The target was a hemerythrin HHE cation binding domain-containing protein from Litoreibacter, possibly just one domain of it: MTGSHRRIGYFHSARELGNPLDFLVEDNTRERGICDLLDQIAQSAAPEAADVTTVITYLKEELPLHLQDENEDLVPLMRLRCKAEDRIDDVITRLHSNHGHAMVDLPAIVSLLGKATPMSQRTRRMIRNFASHARSHISVENAILLPIARVRLKANDLDKMRRHMLERRGLHRVIG

The starting design was a 63-residue minibinder: SKKGLSDEEKEENKEMIKLAARTFKLYAPYLIEEGKENGEDPDSVLEKIKDQFQALVDFVNSV

Computed backbone of the complex, before any changes:
């Protein structure tokens, strides 16, 4: 993204980050909207350029950060803090499967969406499959992973997540 | 809707619904208490929990 991207306002202060689990829920809300756009694009004979740009920007700029927050901090912390009754390994296995499916096609989707040529049915199917796996990931995260995280994670865990989220986004110096 | 989910994928979706239902049953009281600490009333918190569960059910039914 060359210069047209603005930083997401929801992340410009430590106070607004507050509980990092709330930020992840907000990310998931945005991603569900992206999934809706992906399905609209896959159905359209001539997708709106603004919709395509919105999707490409999210997939290139925001999705990798969300997945880093999840994979580098949230998942290891959940393995550390959860009890056997939480069945967290089953949840993580499902999230890993959805993540793997989504990431396989991501470079191709970004490339194909950026072209002026009409989309093939194979491309439309690839887009729909990506959105389906993304929705599954969001649903499991929102309905299972994050509720358990709110109960299990300690204040120090949340501090660590908050610090890493800021660092990944280049905001740690501004906030202090 | 999309066809083509394997029998394994369908079974995994059913297991995730069961786990989500169990999660809400076990943790709803804690989530309501957390919401109170953040200024949310219990009905608002419960509606959010219901919405998250319904979103998972809707996903399963769409495939």

The site was a largely helical face of the target, with a hydrophobic strip (V91, V140, A143, I144, P147, I148, V151) bordered by charged residues such as D86, R87, R94 and R150. The binder's first helix laid M16, L19, A20, Y27, Y30 and L31 along this strip, while Q52, L56 and F59 of its second helix met the target between S132 and A143.

Nothing here was measured: the structures were predicted, and every effect on binding came from a model's assessment of the predicted interface. Each variant was made from, and compared with, the best design so far, called the incumbent.

## Variant 1: V63Q

Mutating the binder's last residue, V63Q, sent computed binding sharply up, and this variant became the incumbent. Valine and glutamine both only grazed target S132. Elsewhere, binder Y27 gained a hydrogen bond to target R152, and binder E12 lost a backbone hydrogen bond to target R94. A polar residue may suit an exposed chain end, but the local contacts did not explain so large a gain.

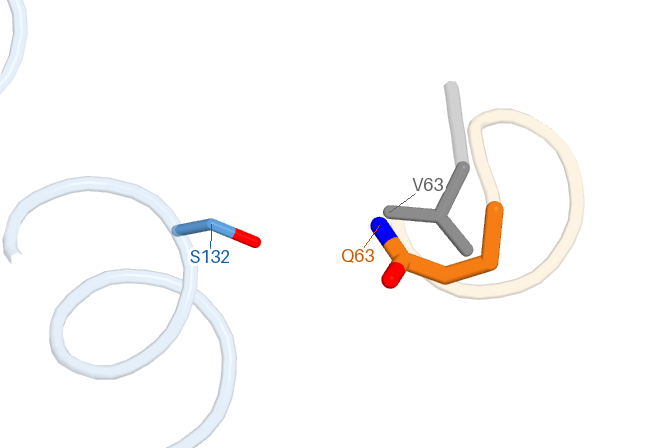
V63Q beside target S132, with the old side chain in gray, the new one in orange and target residues in blue. Dashes in these pictures mark polar contacts in a single prediction; the text goes by what most predictions agree on, which may be fewer bonds.

## Variant 2: Y27E and E37W

With Y27E and E37W together, the design ranked far lower and was discarded. Binder Y27 had packed against target I148 and V151 while hydrogen bonding to D86 and R152, whereas binder E37 had no stable contact. The variant could not be placed confidently on the target. Replacing the ring with a negative charge near D86 was the likelier cause, though the mutations were not tested separately.

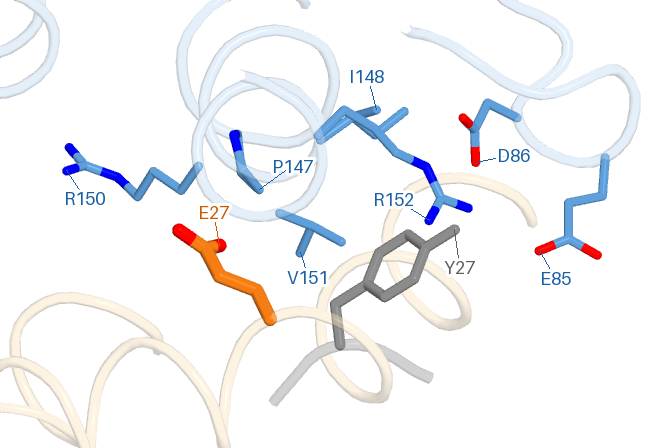
Y27E with target D86, I148, V151 and R152.

## Variant 3: N38D and Q52W

Computed binding fell steeply with N38D and Q52W, so the incumbent stayed. Binder position 38 made no lasting contact in either form. Binder Q52 had packed on target N142 and hydrogen bonded to it; tryptophan spread over target V25, N142 and A143 but lost that bond. The wider contact may have been poor compensation for a polar match, although D38 could also have contributed.

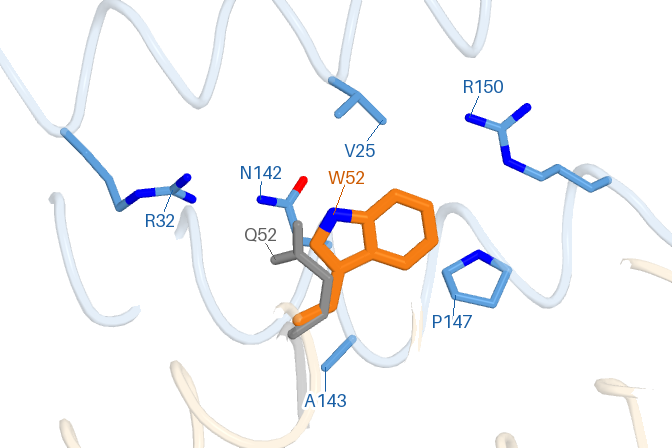
Q52W with target V25, N142 and A143.

## Variant 4: E15W and A55S

The pair E15W and A55S left the ranking about level and was not kept. Binder position 15 exchanged a salt bridge with target R87 for packing on V91 and R94, and position 55 still only brushed target S139. Binder T23 and L31 gained packing, but N13 and M16 lost contacts with target R94. The gains and losses seemed to cancel.

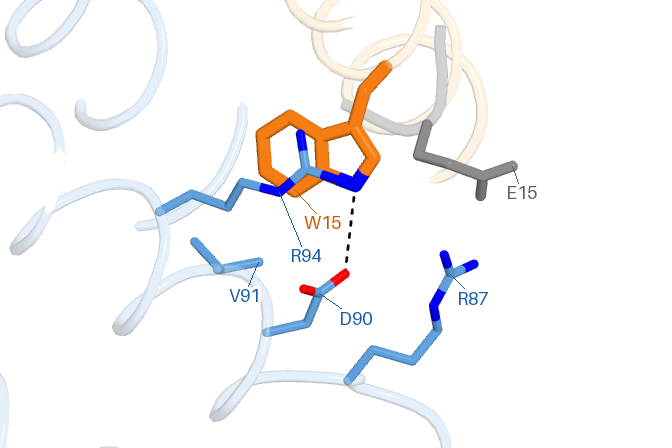
E15W with target R87, V91 and R94.

## Variant 5: M16H and Q52Y

Combining M16H with Q52Y gave a design that ranked lower, and both were dropped. Binder M16 had rested on target R94 and I144; histidine rested on R94 and V140 in a shifted pose. Y52, like the earlier tryptophan, reached target V25 and A143 without hydrogen bonding to N142. Binder L5 and E9 picked up target H133, but the E15 salt bridge to target R87 and the N13 bond to R94 disappeared. Either mutation could have been responsible.

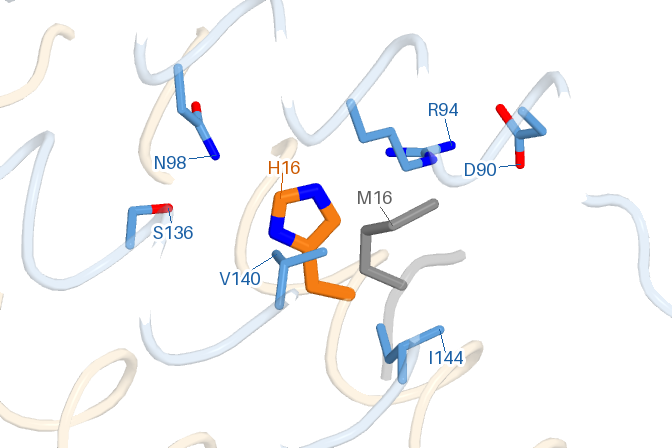
M16H with target R94, V140 and I144.

## Variant 6: S44T

S44T made no real difference to computed binding, and the incumbent was retained. Neither serine nor threonine at this position in the binder's second helix engaged the target steadily, so the extra methyl group presumably had little to act on.

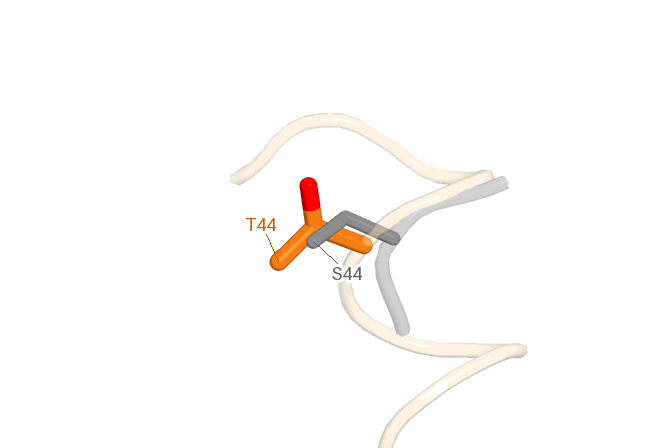
S44T, with no target residue near enough to be drawn.

## Variant 7: N13D and Y30W

Computed binding went up with N13D and Y30W, which were both carried forward. Binder N13 had hydrogen bonded to target R94; aspartate, similar in size but charged, formed a salt bridge with it and also bonded to target S136. Binder W30 kept the tyrosine's packing on target V151 but lost its hydrogen bond to the R150 backbone.

Binder E9 also gained contacts with target R94 and H101, and L5 with H133, while E15 lost its salt bridge. Charge pairing around R94 was a plausible source of the gain, but neither mutation could be credited alone.

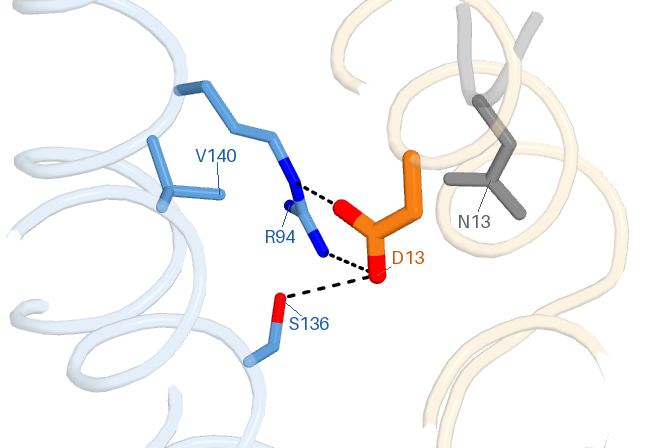
N13D with target R94, S136 and V140.

## Variant 8: E12Y

The single mutation E12Y ranked higher and gave the next incumbent. Binder E12 had packed on target R94 and formed a salt bridge with it. Tyrosine kept the packing and hydrogen bonded to the backbone of target D90, while binder R22 lost its packing on target E85. With binder D13 already pairing with R94, another acid was perhaps less useful than a ring, which can lie flat against arginine.

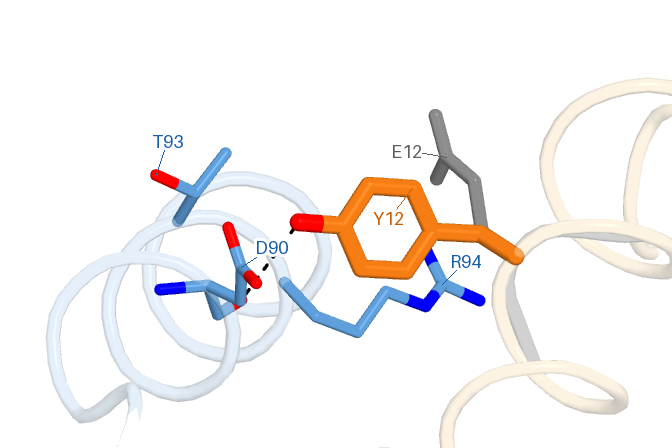
E12Y with target D90, T93 and R94.

## Variant 9: M16W and R22D

M16W plus R22D ranked far below the incumbent and was set aside. Binder M16 had nestled among target D90, V91, R94, V140 and I144, and binder R22 had hydrogen bonded to the backbone of target E85. No reliable pose emerged for the variant. A rigid ring may fit that hollow less well than flexible methionine, in keeping with M16H, but placing aspartate near acidic E85 could also have hurt.

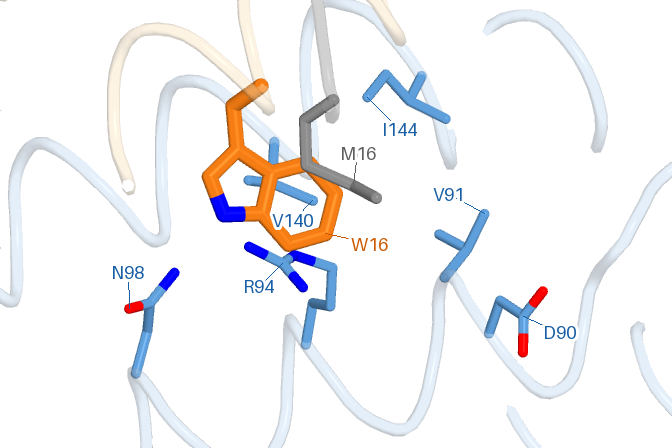
M16W among target D90, V91, R94, V140 and I144.

## Variant 10: Y27L and L31F

A large drop in computed binding followed Y27L and L31F, and neither was kept. Binder Y27 had bonded to target D86 and R152 while packing on I148 and V151, and binder L31 had covered target P147, R150 and V151. The model could not settle on a bound pose. Leucine, like glutamate earlier, lacked tyrosine's combination of ring and hydroxyl, which suggested that this combination mattered. Crowding by F31 was also possible.

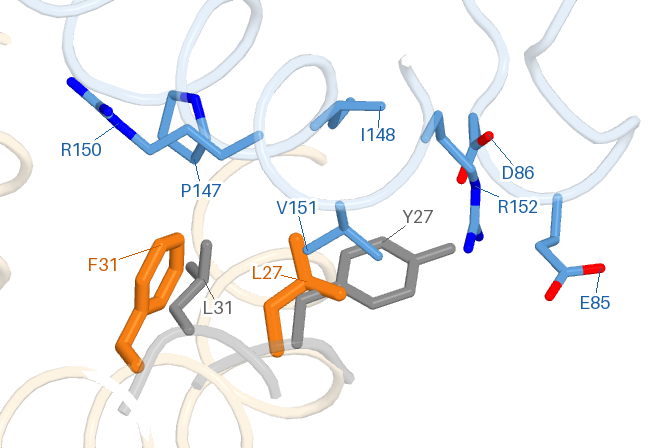
Y27L and L31F with target D86, P147, I148, R150, V151 and R152.

## Variant 11: E34W

On its own, E34W ranked much lower, leaving the incumbent in place. Binder E34 had made only glancing contact with target R150, and tryptophan found no stable partner. Binder Y27 lost its bond to target R152, M16 lost packing on target D90, and R22 came close to the like-charged target R87. The glutamate may have supplied a useful charge near R150, but its slight contact hardly accounted for the size of the loss.

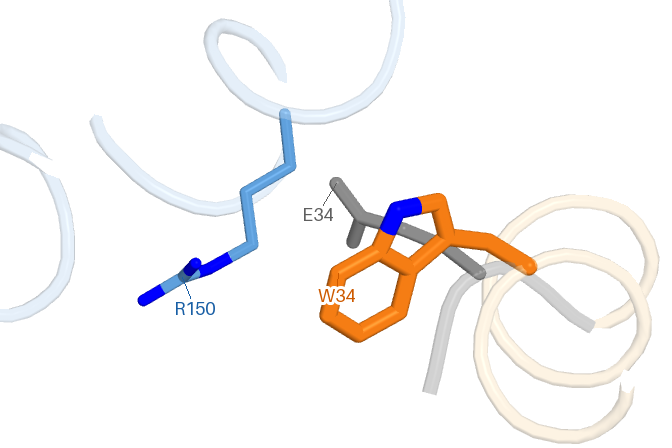
E34W near target R150.

## Variant 12: F59Y

Computed binding went down heavily with F59Y, and phenylalanine was retained. Both rings packed on target R135 and S136, and tyrosine added a hydrogen bond to the backbone of S132. Binder Q63 also bonded to S132. However, binder L5 lost contact with target S132, E9 with H133 and L31 with V151. Accommodating the hydroxyl may have disturbed the fit elsewhere, outweighing the new bonds.

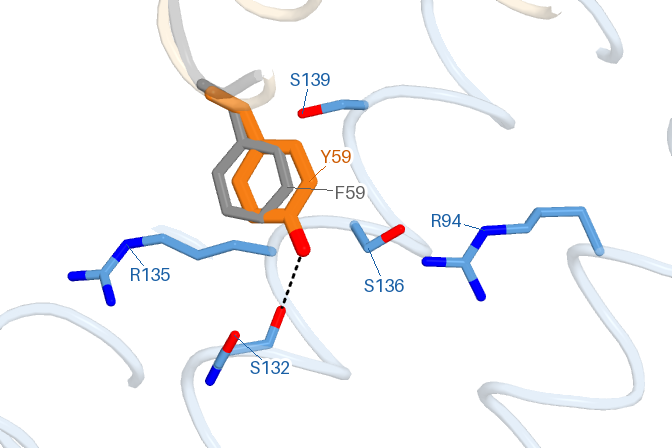
F59Y with target S132, R135 and S136.

## Variant 13: L56Q

L56Q dropped the design far down the ranking and was rejected. Binder L56 had packed against target S139 and A143, and with glutamine the binder had no dependable pose. Those small target side chains probably left a shallow surface that suited a nonpolar partner, whereas burying an amide is costly unless it finds hydrogen bonds.

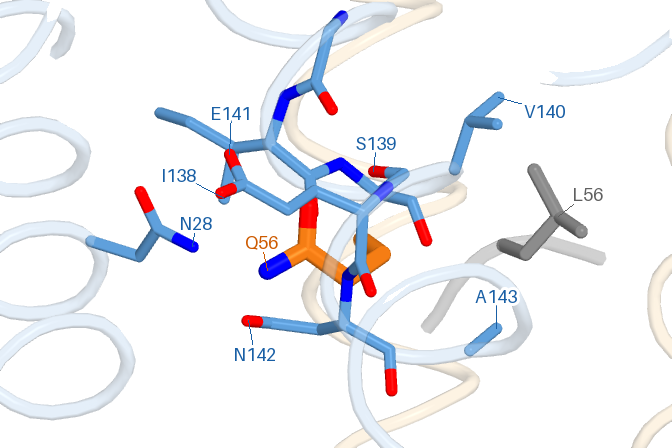
L56Q laid onto the earlier design's pose, with target S139, V140, N142 and A143.

## Variant 14: I17V and A21K

Together, I17V and A21K raised computed binding, and the variant took over as incumbent. Neither position in the binder's first helix contacted the target consistently, before or after, and the only contact change was that binder L19 stopped packing on target V91. The interface did not explain the gain; an effect on the binder's own fold was one possibility.

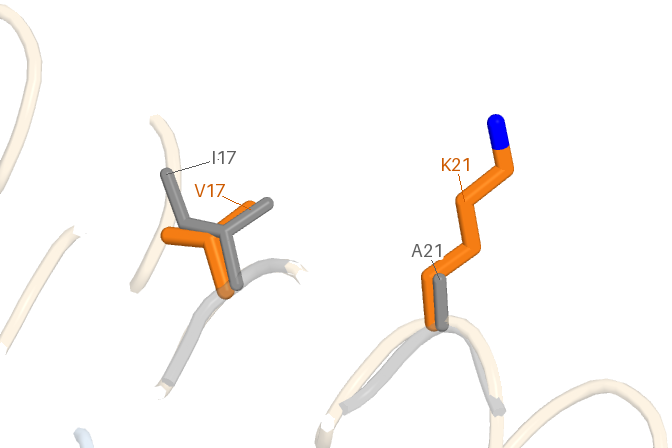
I17V and A21K, with no target residue near enough to be drawn.

## Variant 15: S6T and P29D

The ranking was essentially unchanged by S6T and P29D, so they were not adopted. Neither binder position held a steady contact in either form, yet the pose moved. Binder E15 regained its salt bridge with target R87 and T23 packed on target I144 and P147, while L5 left target S132 and H133 and E9 lost packing on R94. The two arrangements appeared to be an even trade.

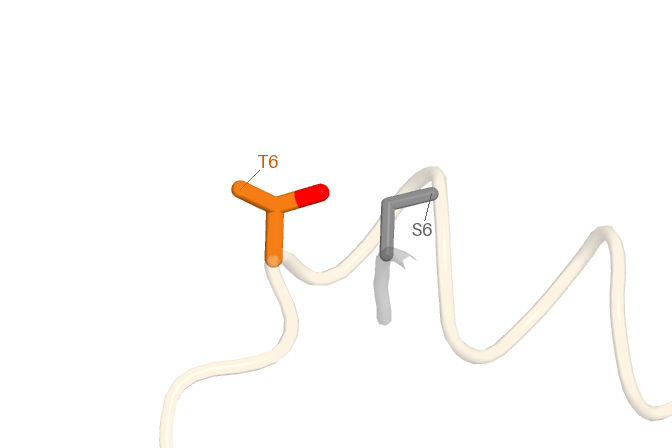
S6T with the old binder laid onto the new pose, and no target residue near enough to be drawn.

## Variant 16: L5Y and L56R

With L5Y and L56R, computed binding went down and the incumbent held. Binder L5 had packed on target S132 and H133, contacts that tyrosine did not maintain. Binder R56 hydrogen bonded to target S136 and S139 and packed on S139 and V140, but gave up leucine's contact with A143. Binder E9 also lost its links to target R94 and H101. Arginine's bonds may explain why it kept a pose where glutamine had not, but the loss could not be divided between the two mutations.

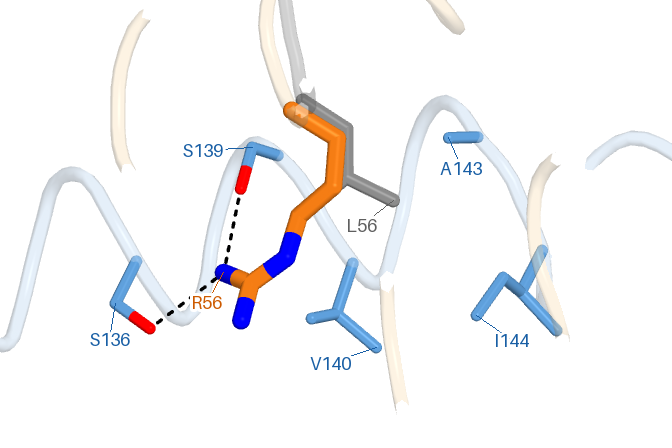
L56R with target S136, S139, V140 and A143.

## What the target wanted

The best design overall was variant 14, which carried E12Y, N13D, I17V, A21K, Y30W and V63Q and ranked far higher than the start, with a confidently predicted interface: SKKGLSDEEKEYDKEMVKLAKRTFKLYAPWLIEEGKENGEDPDSVLEKIKDQFQALVDFVNSQ

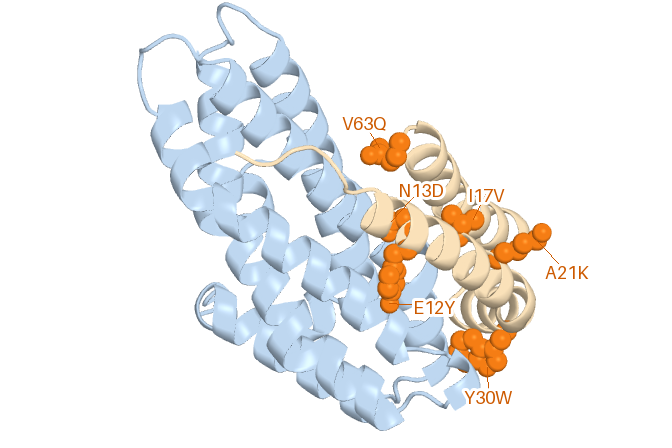
The final complex, with the target in pale blue, the binder in pale orange and side chains differing from the start as orange spheres.

The predictions favored a hydrophobic center on the binder: flexible M16 against target V91, V140 and I144, L19 and A20 on I144, nonpolar L56 on S139 and A143, and F59 on R135 and S136. At one end, they favored a tyrosine at binder position 27, packing on target I148 and V151 and bonding to E85, D86 and R152, with W30 and L31 covering R150 and V151. Around target R94, they favored the binder's acidic E9 and D13 alongside aromatic Y12. Binder L5, Q52 and E34 were best left alone at the edges, and polar Q63 did better than valine at the chain end.

The clearest things to avoid, each tested alone, were glutamine at binder position 56, a hydroxyl on F59 and tryptophan at 34. Rings at 16 or 52 and replacements for Y27 also ranked lower, though always alongside another mutation. Added bulk or an extra hydrogen bond often came at the expense of other contacts, so the predictions favored preserving the central packing and matching the chemistry around it.